Mutating a nanobody against bacterial 8-oxo-dGTP diphosphatase

The target is bacterial 8-oxo-dGTP diphosphatase: MFLTTLCYIEKDDCYLMLHRVKKENDLNHDKWIGVGGKFEAEEMPEECMMREVKEETGLTLTSYRARGVITFISNEWGTEYMHLFTADQFTGEITDCDEGELVWVPKKEIKDLKLWEGDKIFLRLLDECEEYFSLKLVYEGDTLVDKKLIIAGKEQKAE

The starting nanobody, numbered sequentially rather than by an antibody scheme: QVQLQESGGGLVQAGGSLRLSCAASGIEIRESVMAWYRQTPGKQRERIAIIPIDRRIKYVDSVKGRFTISRDDAKNTMYLQMNSLIPEDTAVYYCNLRSATFFYRFQFWGRGTQVTVSS

This is the structural model for those sequences.
């Protein structure tokens, strides 16, 4: 199992999105995702998130929020615990990213992007829910087959 | 750099057997999802066997009961035992390795090894 982070950086009612288009061997090819990656040894989630953002975008985050945890269960990929963040203050300038193109996308246009089905769920939660959430997503291959949402210790509908 | 090298292909009579090997370097296969694919000219690559991360091995129907996928993590090598071969099994066989993390989903391919089954 793995620990990871994912951060959606905000500016002017946009998210900074990574369009995965630069690597031929990328199973995420042509998908739009946030900025993140795997923990290194002994990192806190915040340390991992800030390191990955700096590496992939050149930006240094100065204000951010932990928004939730996503538990990915896959029969092919195993279990991944992803710490989800948003960030609305940063310094620096965007640099080239080896994995794809970084684009500021208006939040209202996010629904029109080529996204993983599970990502659509927690992107909506980021816009609609102020509280820390726990979301389980169960995949068989690339198909989302089950989901469970808990907010403030209470199970909710994952829509 | 991740590299995958297949071996063990060749010419074999119908009813015969071959054992394919896929040696990996630059990555440890114990942390990876491994699969065998094959391709005939003019067709898309077909995944014929996979060892998922949960270890519940899957085969396509056309090879089930005849082919066996296995792995030796200590030798960093995956295998395909191919028994009761038929001319329809003639193809280039490819080793495939995928990253085990959902977020960093990259895949790597071997160069392929030709298997030819004569009648």
């Amino acid at each position: 199992m793995f620990l990871t982070t994912l951060c959606y950086i905000e500016k002017d009612d946009c998210y900074l999105m990574l369009h995965r288009v630069k690597k031929e061997n990328d199973l995420n090819h042509d998908k739009w995702i946030g900025v993140g990656g795997k923990f290194e040894a002994e990192e806190m989630p915040e340390e991992c998130m800030m390191r990955e953002v700096k590496e992939e975008t050149g930006l240094t985050l100065t204000s951010y929020r932990a928004r939730g945890v996503i538990t990915f269960i896959s029969n092919e990929w195993g279990t991944e615990y992803m710490h989800l963040f948003t960030a609305d203050q940063f310094t620096g300038e965007i640099t080239d990213c080896d994995e794809g193109e970084l684009v500021w996308v208006p939040k209202k246009e996010i629904k029109d992007l080529k996204l993983w089905e599970g990502d659509k769920i927690f992107l909506r939660l980021l816009d609609e829910c102020e509280e820390y959430f726990s979301l389980k997503l169960v995949y068989e291959g690339d198909t989302l087959v089950d989901k469970k949402l808990i907010i403030a210790g209470k199970e909710q509908k994952a829509e | 750099q991740v590299q995958l090298q297949e071996s063990g292909g060749g010419l074999v009579q119908a009813g015969g057997s071959l054992r394919l090997s896929c040696a990996a370097s630059g990555i440890e296969i114990r942390e990876s999802v491994m699969a065998w694919y094959r391709q005939t000219p003019g067709k898309q690559r077909e995944r014929i066997a996979i060892i998922p991360i949960d270890r519940r091995i899957k085969y396509v129907d056309s090879v089930k009961g005849r082919f066996t996928i296995s792995r030796d993590d200590a030798k960093n090598t995956m295998y395909l035992q191919m028994n009761s071969l038929i001319p329809e099994d003639t193809a280039v066989y490819y080793c495939n390795l995928r990253s085990a993390t959902f977020f960093y989903r990259f895949q790597f391919w071997g160069r392929g090894t030709q298997v030819t089954v004569s009648s």

Nothing here is measured; all structures and binding effects are computational predictions.

The first design changes T to V at position 101, in the binder's CDR3 loop. The starting nanobody, our baseline, has no reliable pose, so T101's contacts are unknown. Would skipping this mutation mean missing a better binder?

Result: No, predicted binding is about the same. The pose remains uncertain, and the baseline stays.

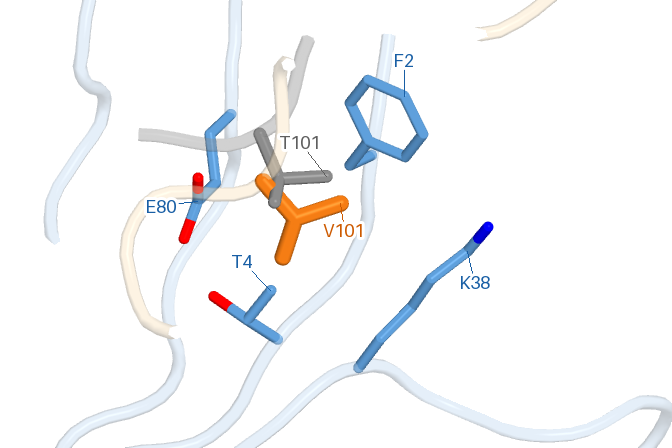
T to V at position 101 near target F2, T4, K38 and E80, with the old side chain gray, the new one orange and target residues blue. Here and below, any dashes link polar atoms that lie close in one sampled model; the discussion ignores those that don't recur across predictions.

Take Q to N at position 107, another CDR3 residue with unknown contacts. Stronger binder, weaker binder or no change?

Result: Weaker, as predicted. There is no trustworthy pose to explain why.

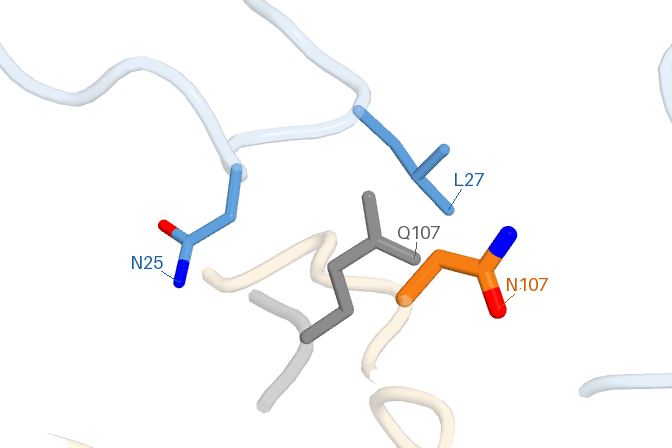
Q to N at position 107, with target N25 and L27.

Neither I53 in the binder's CDR2 nor R98 in its CDR3 can be placed against the target. Would I to K at position 53 plus R to M at position 98 hurt binding?

Result: Yes, the pair is predicted to hurt. The pose stays unresolved, and neither mutation can be blamed individually.

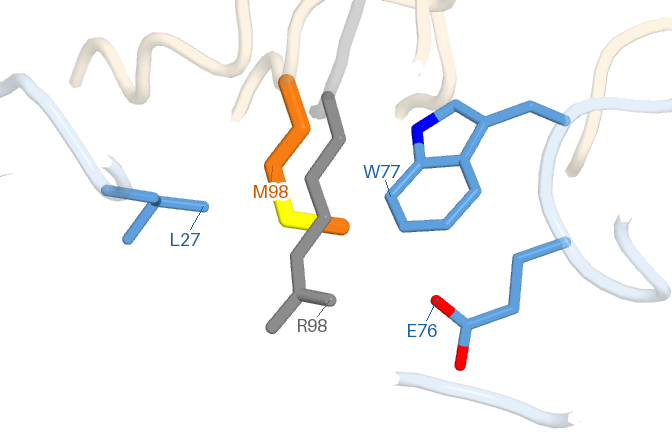
R to M at position 98, with target L27, E76 and W77.

Still without known contacts, combine T to V at position 101 with Q to E at position 107. What is the effect?

Result: Positive in the prediction, and this becomes the baseline. V101 rests against target F2 and K38, while E107 touches target L27 and forms a backbone-to-backbone hydrogen bond with target N25. Since valine alone changes little, the glutamate seems to matter, at least in its company.

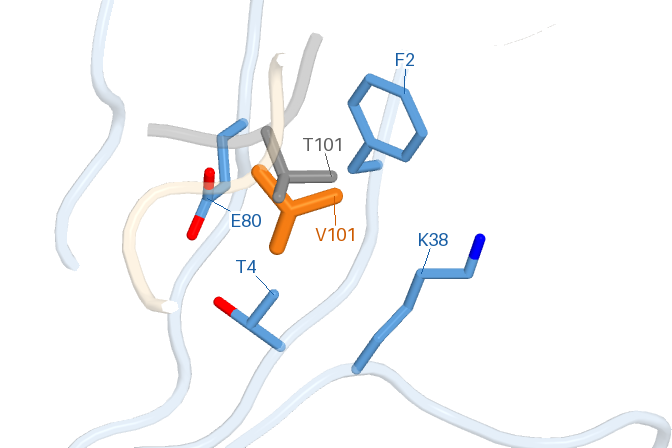
T to V at position 101, with target F2, T4, K38 and E80.

In CDR2, P52 only grazes target N75 and E76. Would passing over P to K at position 52 cost us a better binder?

Result: No, predicted binding declines, and the pose becomes uncertain again. Proline's rigidity may help shape this loop.

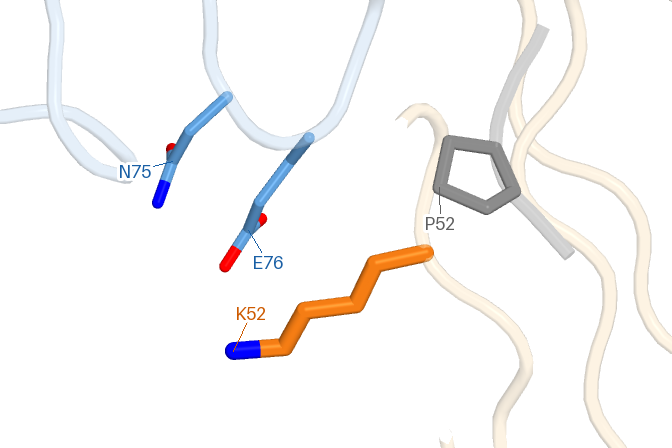
P to K at position 52, with target N75 and E76.

Also in CDR2, D54 makes no consistent target contact. Is D to E at position 54 stronger, weaker or unchanged?

Result: Stronger, as modelled, and it joins the baseline. E54 hydrogen-bonds to target M1 and T79 and lies against target G78, while binder I53 gains a backbone bond with target E76. The extra methylene probably brings the carboxylate within reach.

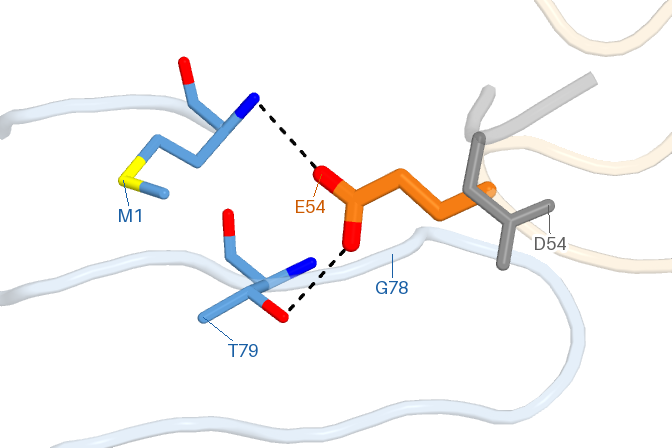
D to E at position 54, with target M1, G78 and T79.

F103 in CDR3 nestles among target T4, T5, L6, I33, G36 and G37, its backbone bonded to target R20. Would F to I at position 103 hurt?

Result: Yes, it is predicted to hurt. Isoleucine adds a backbone bond to target N28 but keeps only L6 and G36 as packing partners. Binder I53 and E54 also lose contacts, so despite gains elsewhere, the cost may extend into CDR2.

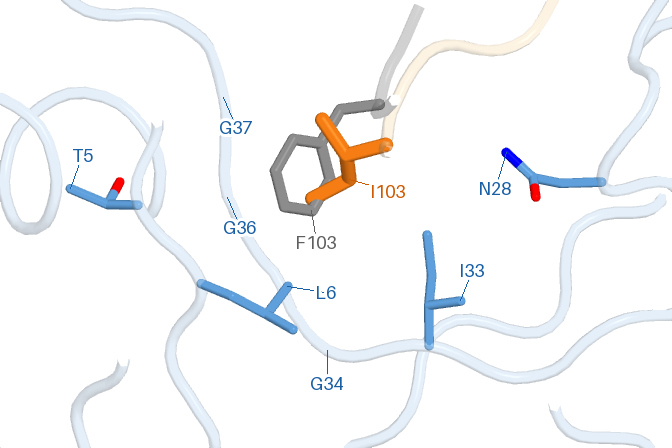
F to I at position 103, with target T5, L6, N28, I33, G36 and G37.

Binder V101 touches target F2 and K38, while binder Y104 touches target G37 and hydrogen-bonds to target E52 and E56. What is the effect of V to S at position 101 with Y to F at position 104?

Result: Negative, by prediction. S101 bonds to target E80, and F104 lies against target T4, L6, I33, G36 and G37. Losing valine's packing or tyrosine's hydroxyl could contribute, as could binder I53's lost contacts.

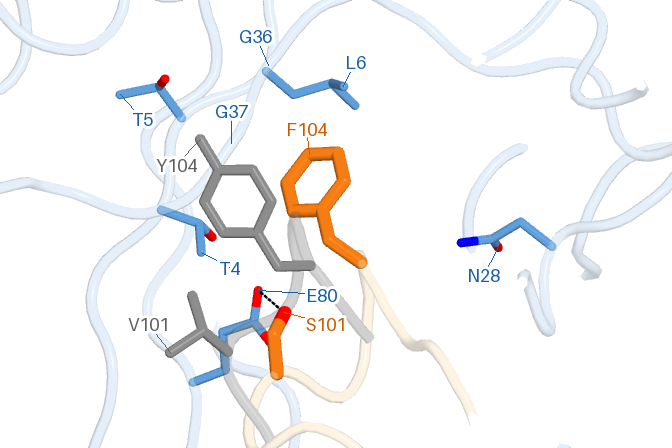
V to S at position 101 and Y to F at position 104, the old binder overlaid on the new pose, with target T4, L6, G36, G37 and E80.

In CDR3, F102 packs against target I33, M82 and W116, and R105 against target L27 and W77; both make backbone hydrogen bonds. Would dropping F to S at position 102 with R to W at position 105 mean missing a better binder?

Result: No, predicted binding falls sharply, and no dependable pose remains. Removing a well-packed ring, replacing a flexible charged side chain with a bulky one, or both could be responsible.

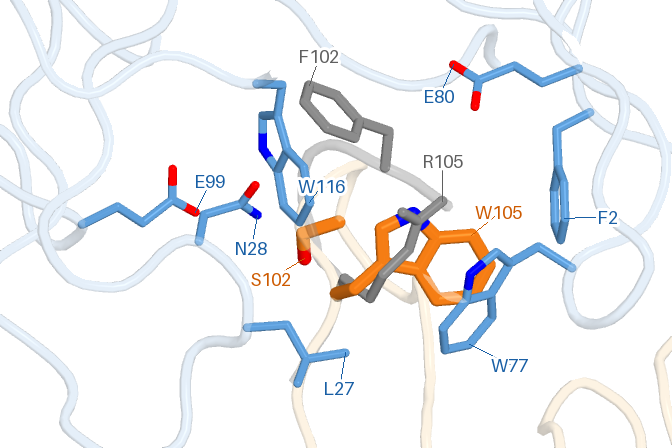
F to S at position 102 and R to W at position 105, with target L27, N28, W77, E80 and W116.

F to Y at position 102 adds only a hydroxyl to the ring touching target I33, M82 and W116. Stronger, weaker or no change?

Result: Weaker in the model. Y102 gains a hydrogen bond to target D119 but leaves target I33, and binder R98 loses target W77. The new bond may not repay the cost of a polar group in greasy surroundings.

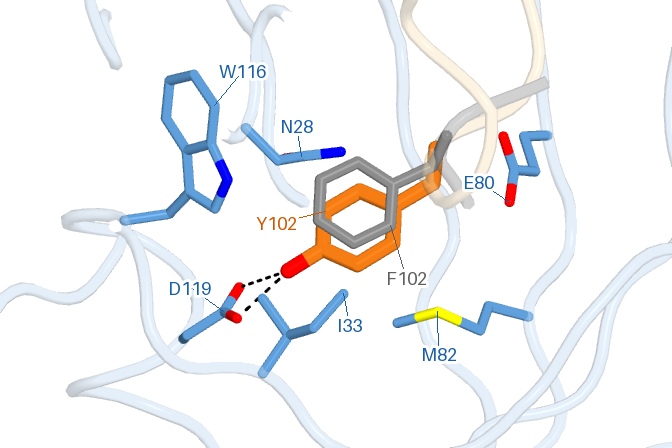
F to Y at position 102, with target I33, M82, W116 and D119.

Binder A100 touches target F2, and binder F103 fills the site around target L6, I33 and G36. Would A to G at position 100 with F to I at position 103 hurt?

Result: No, it is expected to help, and both mutations enter the baseline. G100 only brushes target F2 and W77. I103 packs against target L6, I33 and G36, with backbone bonds to target R20 and N28. Because isoleucine alone fares worse, glycine makes the difference here, perhaps by letting the loop settle around it.

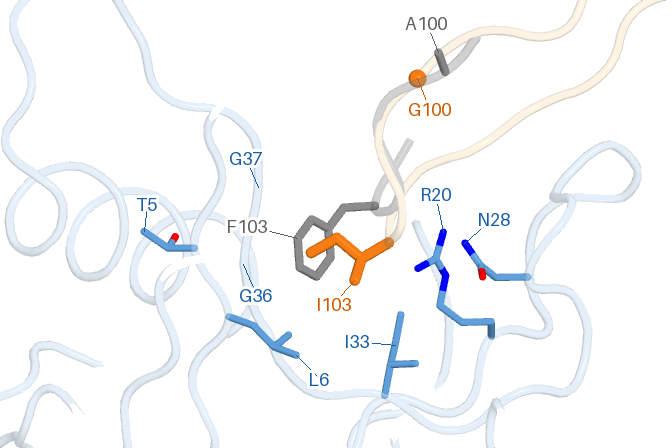
A to G at position 100 and F to I at position 103, with target L6, R20, N28, I33 and G36.

In CDR2, I50 now touches target E76, while R55 bonds to the backbone of target S74 and lies along target N75 and G78. What is the effect of I to G at position 50 with R to Y at position 55?

Result: Negative, as computed. G50 has no lasting contact, and Y55 rests on target S74 and N75 without the hydrogen bond. Either loss might matter.

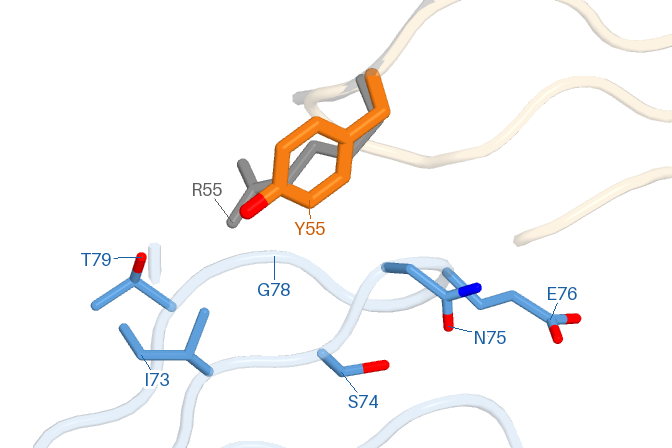
R to Y at position 55, with target S74, N75, E76 and G78.

Binder I50 touches target E76, and binder Y104 meets target R20, G37, E56 and E99, hydrogen-bonding to E56. Would skipping I to F at position 50 with Y to A at position 104 forfeit a better binder?

Result: No, predicted binding is about the same, so the baseline stands. F50 still meets target E76, while A104 makes only faint contact. Either the tyrosine contributes less than its contacts suggest, or other changes compensate.

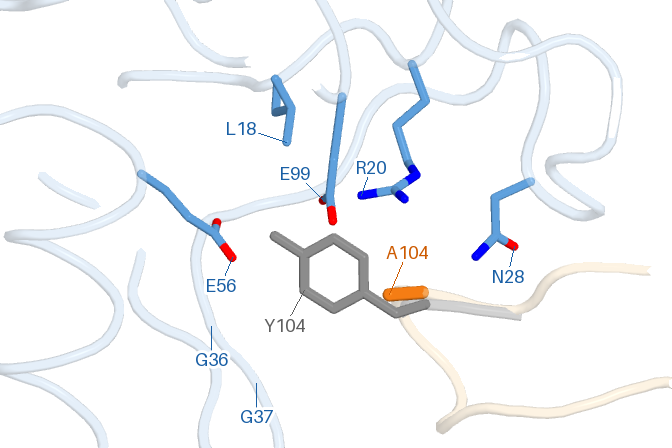
Y to A at position 104, with target R20, G37, E56 and E99.

Binder P52 rests on target E76. Binder R98 forms a salt bridge with that glutamate and packs against target L27 and W77. Is P to A at position 52 with R to F at position 98 stronger, weaker or unchanged?

Result: Far weaker, the model predicts. A52 scarcely reaches target E76, and F98 keeps the packing but loses the salt bridge. Lost charge pairing is a plausible cause, though a looser CDR2 could share the blame.

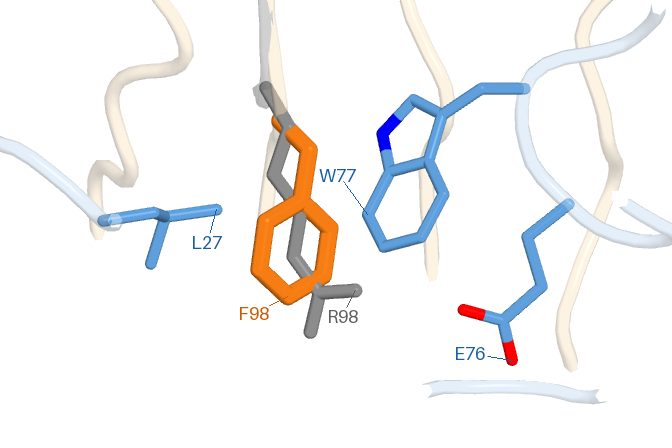
R to F at position 98, with target L27, E76 and W77.

Binder R105 lies against target L27 and W77, sharing a backbone bond with L27. Would R to F at position 105 hurt?

Result: Yes, it is predicted to hurt badly. F105 keeps the same contacts, so they do not explain the drop. The missing charge may matter, as may binder R55's lost bond to target S74 and binder R98's lost contact with target W77.

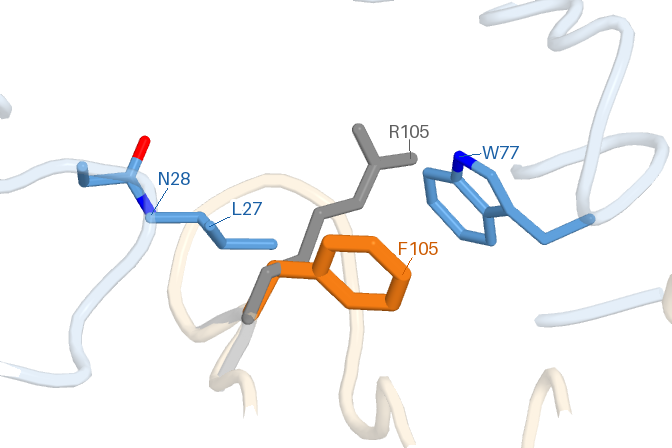
R to F at position 105, with target L27, N28 and W77.

R to K at position 98 alters the binder residue that pairs with target E76 and touches target L27 and W77. What is the effect?

Result: Neutral, by prediction, and arginine stays. Lysine preserves the salt bridge and packing, suggesting that either long, positive side chain serves.

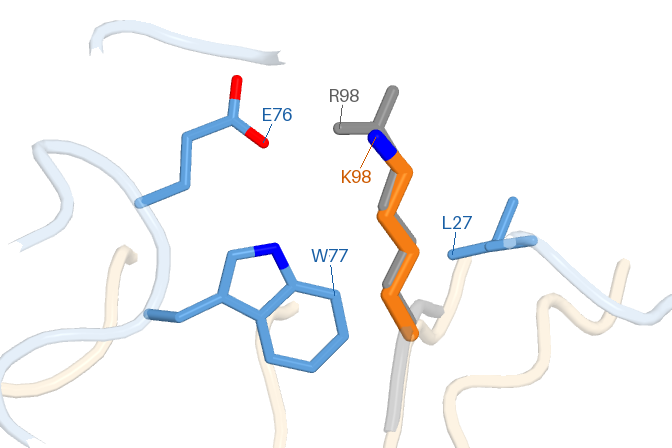
R to K at position 98, with target L27, E76 and W77.

In the binder's CDR1, V33 touches target W77. Would leaving out V to I at position 33 mean missing a better binder?

Result: Yes, it is predicted to bind better and is kept. Binder I33 reaches both target E76 and W77, while binder I50 loses its contact with E76. The added carbon probably fills space beside this target loop.

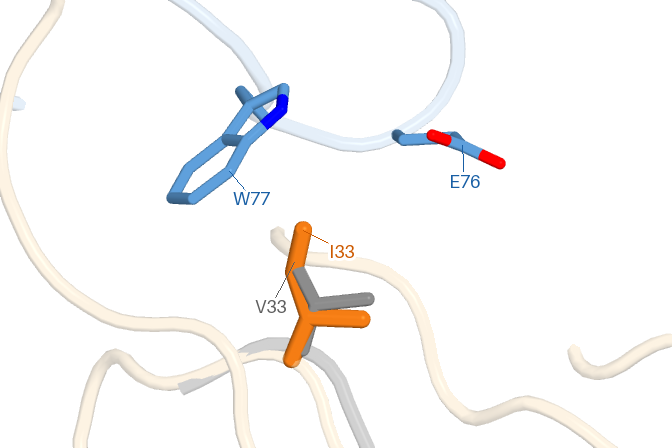
V to I at binder position 33, with target E76 and W77.

That design is the best overall, with a confident modelled interface and far better predicted binding than the start. It carries I33, E54, G100, V101, I103 and E107: QVQLQESGGGLVQAGGSLRLSCAASGIEIRESIMAWYRQTPGKQRERIAIIPIERRIKYVDSVKGRFTISRDDAKNTMYLQMNSLIPEDTAVYYCNLRSGVFIYRFEFWGRGTQVTVSS

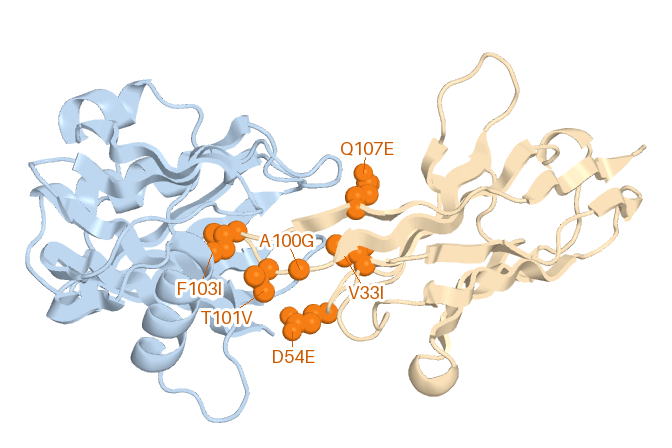
The final complex, with the target pale blue, the binder pale orange and side chains that differ from the start as orange spheres.

The predictions favor an interface carried largely by CDR3, with nonpolar side chains at its center: valine at 101 against target F2, phenylalanine at 102 against target W116, and isoleucine at 103 against target L6, provided glycine sits at 100. They also favor arginine at 105 and glutamate at 107, whose backbones pair with target L27 and N25. The need for tyrosine at 104 is less certain.

Around target E76 and W77, they favor a long, positive side chain at binder position 98, isoleucine at 33 and proline at 52, with glutamate at 54 reaching the nearby target backbone. They disfavor lysine at 52, tyrosine at 102, phenylalanine at 105 and asparagine at 107. Aromatic replacements at 55 and 98 also look unfavorable, though each appears only alongside another mutation.